Q: The target is a type II toxin-antitoxin system toxin of the RelE/ParE family, from the Terrabacteria group.

Target sequence: MSAWRIKVSHEATSALRRLDRNTQERMKKAIDRLGLDPSPGPGKDIRPVHGVEGLLRLRVGDWRILFTLNKLDREVFILAVRPRGQAYRNT

Starting nanobody, numbered sequentially along the chain: QVQLVESGGGLVQAGGTLKLSCAASGSISSFFYMAWYRQAPGKQRELVASIFENGYTSYADSVKGRFTISKDNAENTLYLRMNSLKPEDTAVYYCKAARFSGDLIAAYWGQGTQVTVSS

A: Every structure here, and every verdict on whether a change strengthens, weakens or preserves binding, is computed rather than measured.

Q: The first step pairs N54F with F100I. The binder's Asn54, in CDR2, rests on target Phe77, and its Phe100, in CDR3, on target Leu66, Ala80 and Arg82. Is complex formation favoured or disfavoured?

A: Strongly disfavoured in the prediction, which finds no reliable pose. Isoleucine may cover less surface than the flat ring, or phenylalanine may crowd position 54; the two effects cannot be separated.

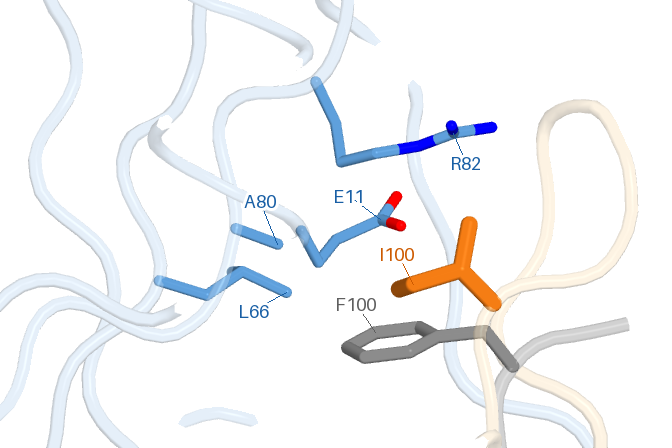
F100I near target Glu11, Leu66, Ala80 and Arg82, with the old side chain gray, the new one orange and target residues blue. The close-ups each come from a single predicted structure, whose polar contacts are dashed; some don't hold up in repeat predictions, and the text doesn't count them.

Q: Following G102D and D103L in CDR3, how does the binder compare with the start? Both old residues hold target Arg82, Gly102 by a backbone hydrogen bond and Asp103 by a salt bridge.

A: It is predicted to bind worse. Asp102 only grazes the target, Leu103 finds no lasting partner, and binder Glu53 comes near the like charge of target Glu11. Losing glycine's flexibility may pull the loop off Arg82.

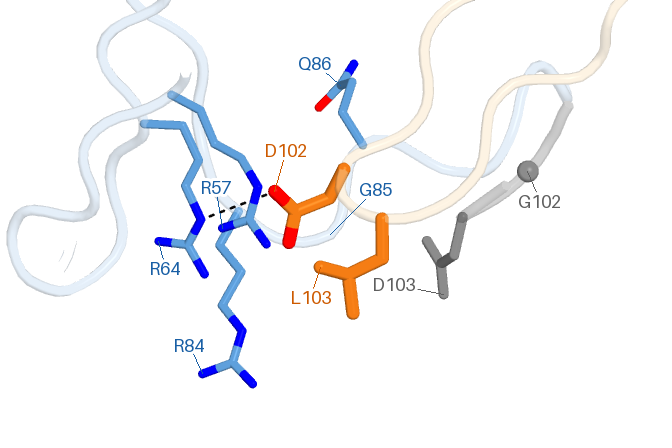
G102D and D103L near target Arg57, Arg64 and Arg84 to Gln86, with the old binder laid onto the new pose.

Q: The binder's Phe32, in CDR1, lies against target Val52, Leu55 and Leu79. Does F32G make the association less stable?

A: Yes, far less stable in the model, with no dependable pose. Glycine probably leaves that hydrophobic patch uncovered and loosens the loop.

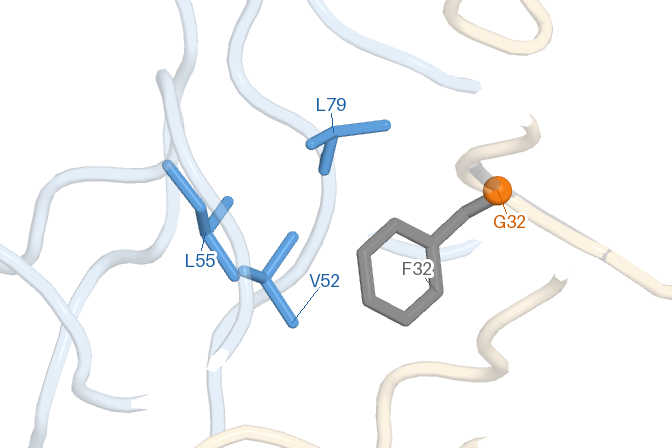
F32G by target Val52, Leu55 and Leu79, with the variant laid onto the earlier pose.

Q: Any binding benefit from F52N with I105P? Binder Phe52, in CDR2, covers target Gly54, Leu55, Thr68 and Leu79. Ile105, in CDR3, touches target Gln86 and pairs its backbone with Ala87.

A: None. The pair is a large predicted liability, and no convincing complex emerges. Either swap could be responsible: asparagine is small and polar for that surface, and proline has no backbone NH to donate.

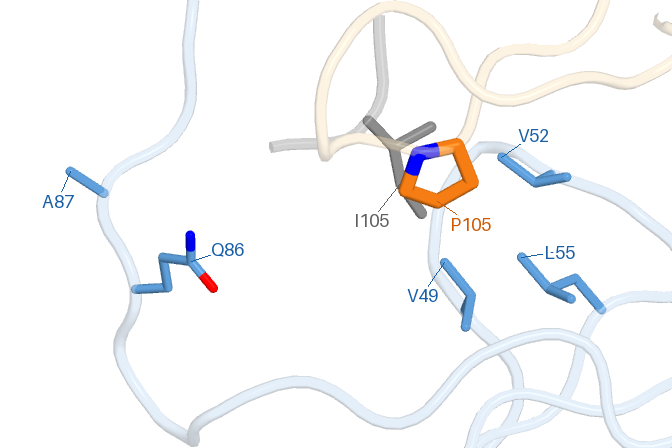
I105P with target Val49, Val52, Leu55, Gln86 and Ala87.

Q: Next come Y33S, F52G, D103E and A107N. Binder Tyr33, in CDR1, touches target Val52, Phe52 covers the Leu55 area, and Asp103 pairs with Arg82. Ala107, in CDR3, meets target Tyr88 and makes backbone bonds with Arg89 and Thr91. Is the complex favoured?

A: It is predicted to be heavily disfavoured, with no settled pose. Removing two aromatic rings is a plausible cause, though four swaps share the result.

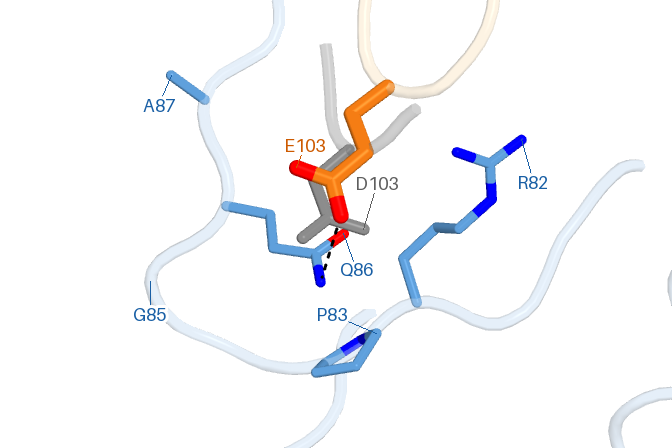
D103E with target Arg82, Pro83, Gly85, Gln86 and Ala87.

Q: How does the binder compare after A107V alone, which enlarges the alanine lying against target Tyr88?

A: It is predicted to bind better, and becomes the best design so far. Val107 merely brushes target Gly51 in this model, so the contacts do not explain the gain. Valine's preference for an extended backbone might help.

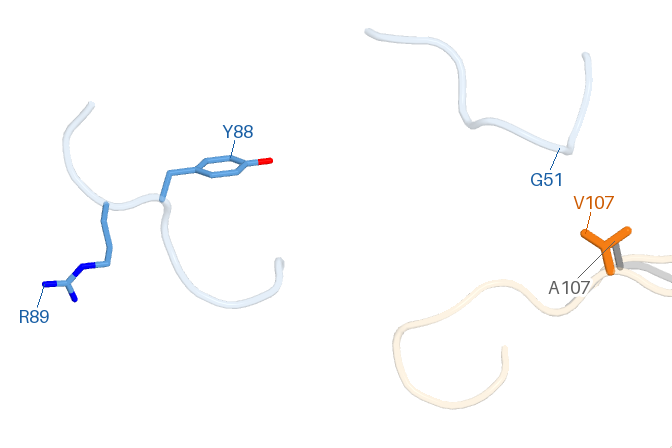
A107V with target Gly51, Tyr88 and Arg89.

Q: On that design, do F32W, Y33Q, F52Y and F100T destabilise the association? Binder Phe32, Tyr33 and Phe52 all touch target Val52, both phenylalanines reach Leu55 and Leu79, and Phe100 lies on Leu66, Ala80 and Arg82.

A: Yes, severely, according to the prediction, and the pose is uncertain. Each swap adds a polar group at a hydrophobic contact, which may be costly, but none can be singled out.

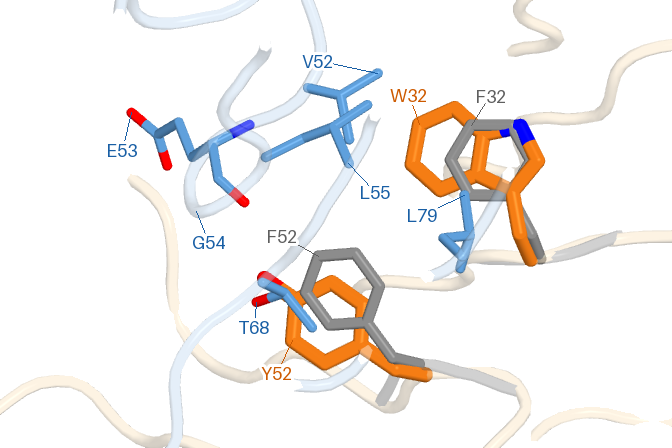
F52Y and F32W by target Val52 to Leu55, Thr68 and Leu79, with the variant laid onto the earlier pose.

Q: Is there any benefit from Y33V with Y56S? Binder Tyr33 touches target Val52. Tyr56, in CDR2, lies along target Thr68, Leu69, Asn70 and Phe77 and hydrogen bonds to Glu75.

A: No, the computed loss is large. Val33 has no consistent contact, and Ser56 hardly reaches target Asn70 and Glu75. Serine may be too short to cover this strand, although it is not tested alone.

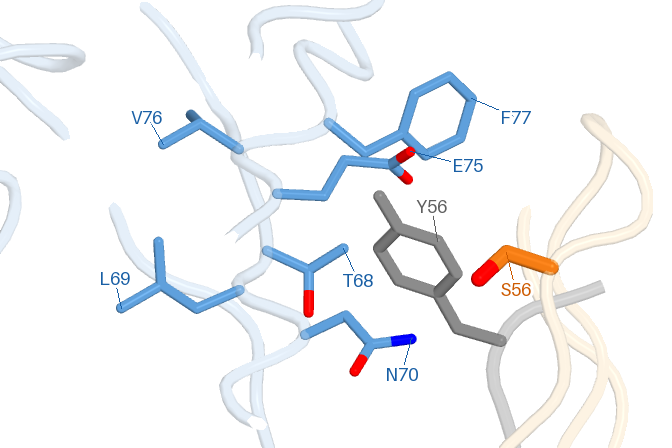
Y56S with target Thr68 to Asn70 and Glu75 to Phe77.

Q: F32Y adds a hydroxyl to the binder ring that sits on target Val52, Leu55 and Leu79. Does that favour or disfavour the complex?

A: It is predicted to disfavour it sharply, leaving no trustworthy pose. The patch may offer a hydroxyl neither room nor a partner. Together with the glycine result, this suggests a close fit around phenylalanine.

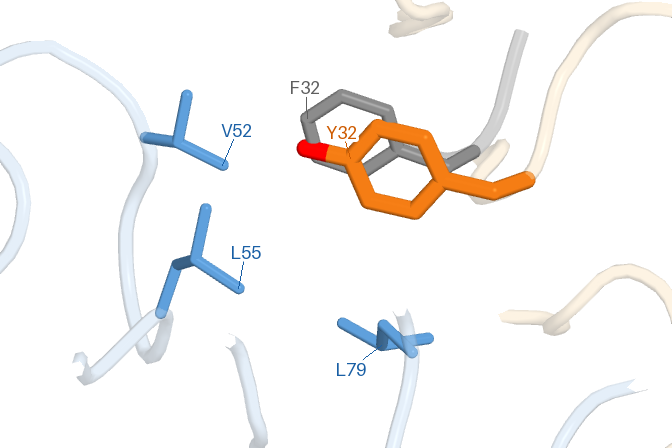
F32Y with target Val52, Leu55 and Leu79.

Q: Binder Lys96, at the base of CDR3, hydrogen bonds to the backbone of target Gly51. How does K96R compare with the best design so far?

A: Its predicted binding is worse. Arginine keeps the bond and also presses against Gly51, so no lost contact accounts for this. Its broader tip may fit less comfortably.

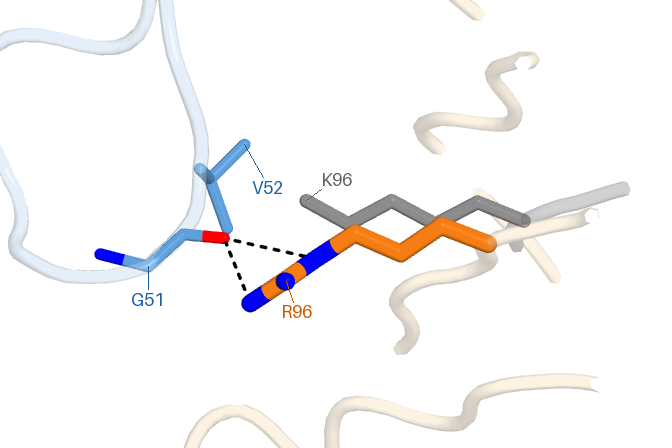
K96R with target Gly51 and Val52.

Q: Do F32Y, F52Q, E53F and F100M make the association less stable? Binder Phe32 and Phe52 share target Leu55 and Leu79, binder Glu53 in CDR2 leans on target Phe77 and Leu79, and Phe100 covers Leu66, Ala80 and Arg82.

A: Yes, much less in the model, which cannot place the binder with confidence. F32Y does that by itself, so this step says little about the other three swaps.

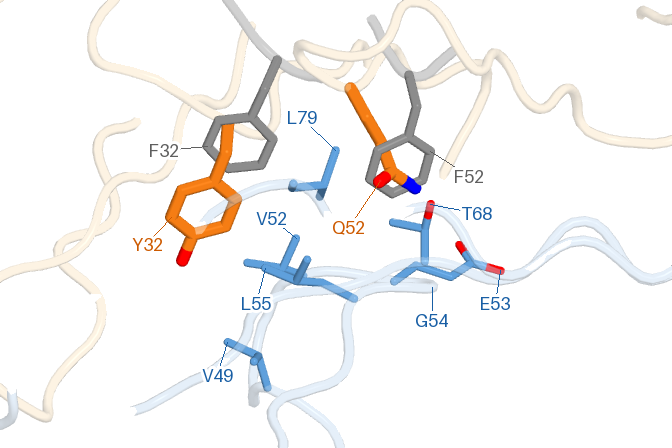
F52Q and F32Y with target Val49, Val52 to Leu55, Thr68 and Leu79.

Q: Binder Ser101 and Leu104, both in CDR3, have no steady target contact in the best design so far. Any benefit from S101E with L104D?

A: Yes, a predicted benefit, and both swaps are carried forward. Glu101 and Asp104 each form a salt bridge with target Arg89. Binder Asp103 and Val107 also settle against target Pro83 and Tyr88, respectively, while binder Glu53 leaves Leu79. Charge pairing is the likely reason, though each acid's share is unknown.

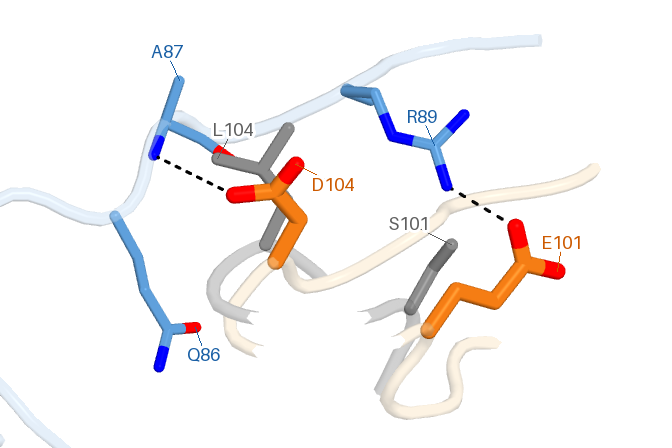
L104D and S101E with target Gln86, Ala87 and Arg89.

Q: Binder Asp103 now has a salt bridge with target Arg82, a backbone hydrogen bond to Arg64 and contact with Pro83. Is complex formation favoured by D103N?

A: It is predicted to be about unchanged, and the swap is not kept. Asn103 only skims the target from Arg82 to Ala87, but binder Asp104 gains contact with Ala87 and Ile105 gains a backbone bond to it. These may offset the lost salt bridge, which appears dispensable.

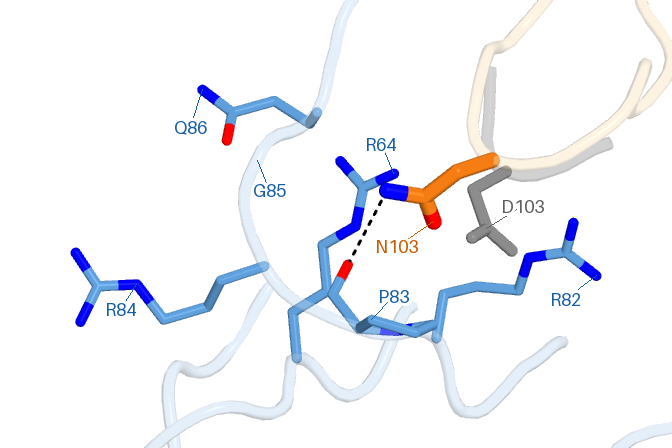
D103N with target Arg64 and Arg82 to Gln86.

Q: How does the binder fare after F52I, E101K, D104E and A106L? Its Phe52 covers target Gly54, Leu55, Thr68 and Leu79, its two acids hold Arg89, and Ala106 in CDR3 grazes that arginine.

A: It is predicted to bind far worse. Ile52 reaches only target Thr68 and Phe77, binder Tyr56 loses much of its packing, and Leu106 still only grazes Arg89. Both salt bridges vanish, even though Glu104 is acidic. Reversed charge at 101 and poorer coverage at 52 probably both contribute.

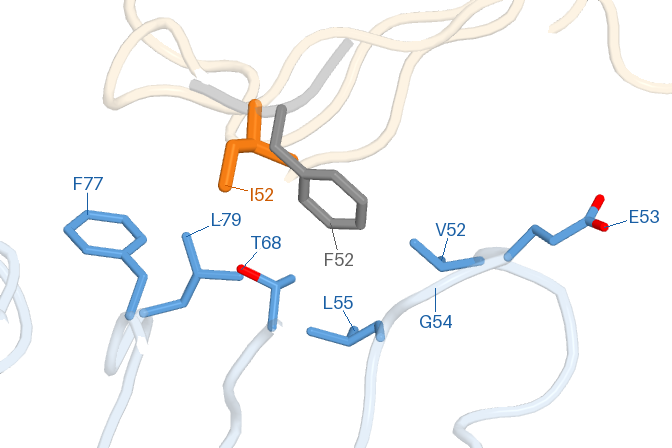
F52I with target Val52 to Leu55, Thr68, Phe77 and Leu79.

Q: Does F52W alone, enlarging the binder's ring over target Gly54, Leu55, Thr68 and Leu79, make the association less stable?

A: No, it is predicted to become more stable, giving a new best design so far. Trp52 touches the same four residues, and its broader face may cover them more fully. Nearby contacts shift: binder Glu53 regains target Leu79, while binder Tyr56 leaves Thr68.

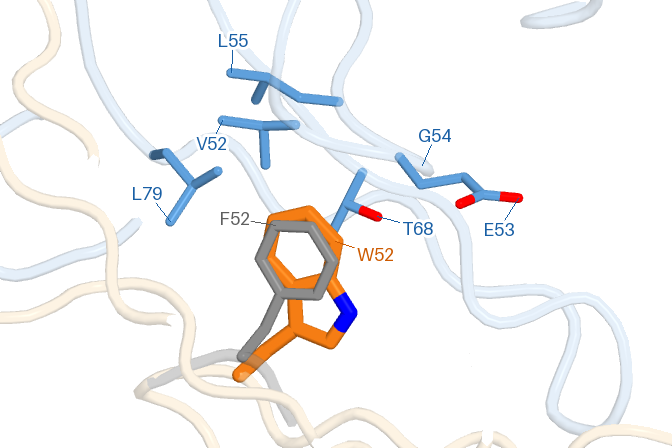
F52W with target Val52 to Leu55, Thr68 and Leu79.

Q: Binder Tyr56 now rests only on target Asn70. Any binding benefit from Y56M?

A: Neither benefit nor harm is predicted, so tyrosine stays. Met56 lies against target Leu69 and Asn70, suggesting that a long, flexible side chain can stand in for the ring.

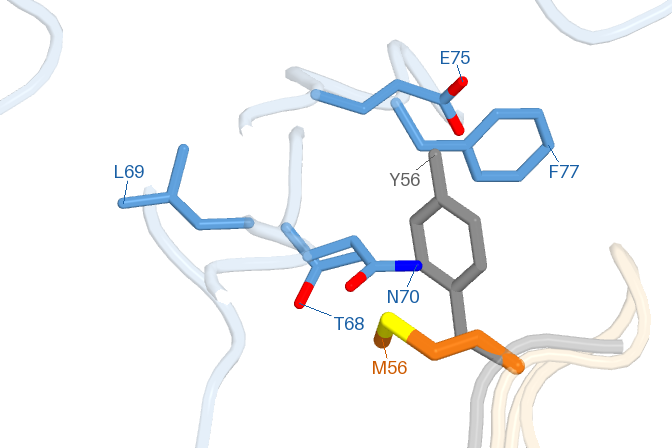
Y56M with target Thr68 to Asn70, Glu75 and Phe77.

Q: Is the complex favoured by F32W, Y56H, F100E and I105L? Binder Phe32 touches target Leu55 and Leu79, Tyr56 touches Asn70, and Phe100 covers Leu66, Ala80 and Arg82. Ile105 meets Ala87 and Tyr88, with a backbone bond to Ala87.

A: It is strongly disfavoured in the prediction, with no credible pose. Tryptophan may overfill the site at 32, and glutamate may suit Leu66 and Ala80 poorly despite the nearby arginine. The individual costs are unknown.

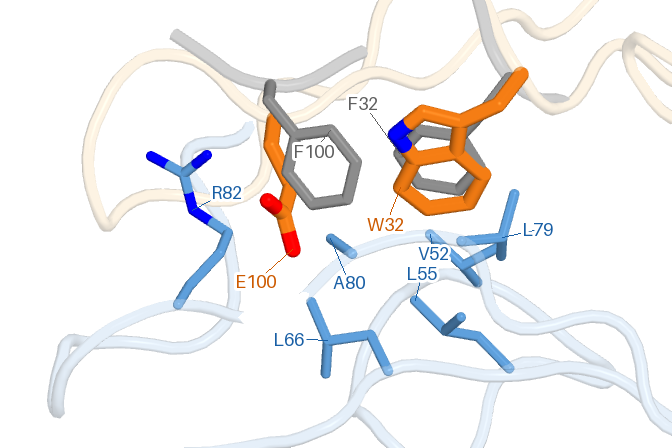
F32W and F100E by target Val52, Leu55, Leu66, Leu79, Ala80 and Arg82, with the variant laid onto the earlier pose.

Q: Following Y33V, Y56M, S58T and D103N, how does the binder compare? Its Tyr33 touches target Val52, Tyr56 touches Asn70, and Asp103 pairs with Arg82. Ser58, in CDR2, has no regular partner.

A: It is predicted to bind better, and all four swaps are kept. Met56 lies on target Leu69 and Asn70, Val33 and Asn103 barely reach the target, and Thr58 has no steady contact. Binder Glu101 adds packing against Arg89. Y56M and D103N were each neutral alone, and the contacts do not clearly explain the gain. Valine's acceptance at 33 does hint that serine at 56 caused the earlier loss.

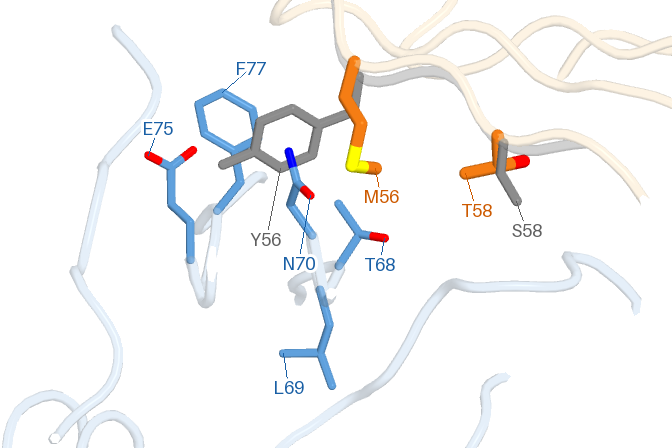
Y56M and S58T with target Thr68 to Asn70, Glu75 and Phe77.

Q: Do W52F, E53S, E101P and I105T make the association less stable? Binder Trp52 covers the target's Leu55 area, binder Glu53 touches Phe77 and Leu79, and Glu101 pairs with Arg89. Ile105 meets Gln86 and makes backbone bonds with Ala87 and Arg89.

A: Yes, the predicted loss is large, and no firm pose remains. Phenylalanine at 52 supported a complex before, so the other swaps probably contribute, perhaps by removing a salt bridge and distorting CDR3.

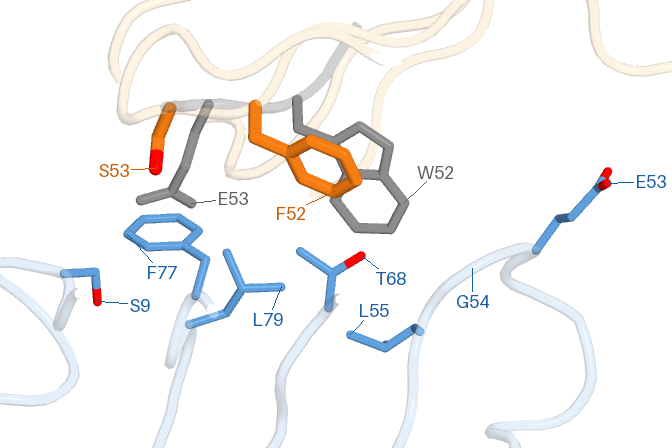
W52F and E53S with target Ser9, Glu53 to Leu55, Thr68, Phe77 and Leu79.

Q: Which design is best overall?

A: The one carrying Y33V, F52W, Y56M, S58T, S101E, D103N, L104D and A107V. It is predicted to bind far better than the start, with a confidently modelled interface.

Final sequence: QVQLVESGGGLVQAGGTLKLSCAASGSISSFFVMAWYRQAPGKQRELVASIWENGMTTYADSVKGRFTISKDNAENTLYLRMNSLKPEDTAVYYCKAARFEGNDIAVYWGQGTQVTVSS

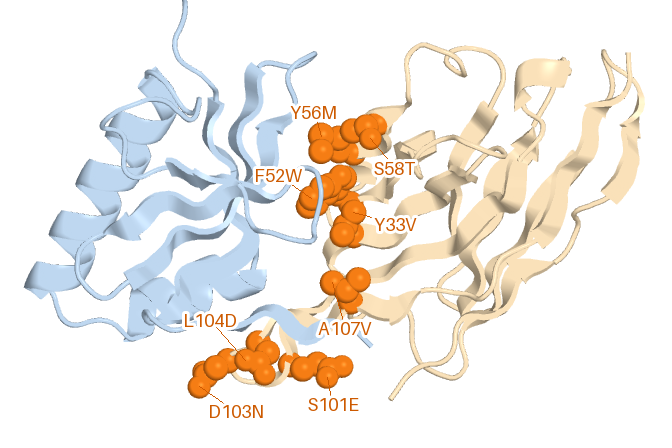
The whole final complex, with the target pale blue, the binder pale orange and side chains that differ from the start as orange spheres.

Q: What does this target want from a binder?

A: The predictions favour aromatic cover for its hydrophobic surface. Binder position 32 wants phenylalanine against target Val52, Leu55 and Leu79, and 52 does best with tryptophan over Gly54, Leu55, Thr68 and Leu79. Phe100, on target Leu66, Ala80 and Arg82, looks worth keeping, though it is never changed alone. Position 56 accepts tyrosine or methionine.

In CDR3, they favour Glu101 and Asp104 together around target Arg89, and lysine at 96 for the Gly51 backbone. Ile105 and Val107 pair their backbones with the target's Ala87 to Thr91 stretch, and Gly102 bonds to Arg82, while the charge at 103 is optional.

They argue against glycine or tyrosine at 32 and arginine at 96. Less certainly, since these come in groups, they also disfavour small or polar residues at 52, serine at 56, lysine at 101 and proline at 101 or 105.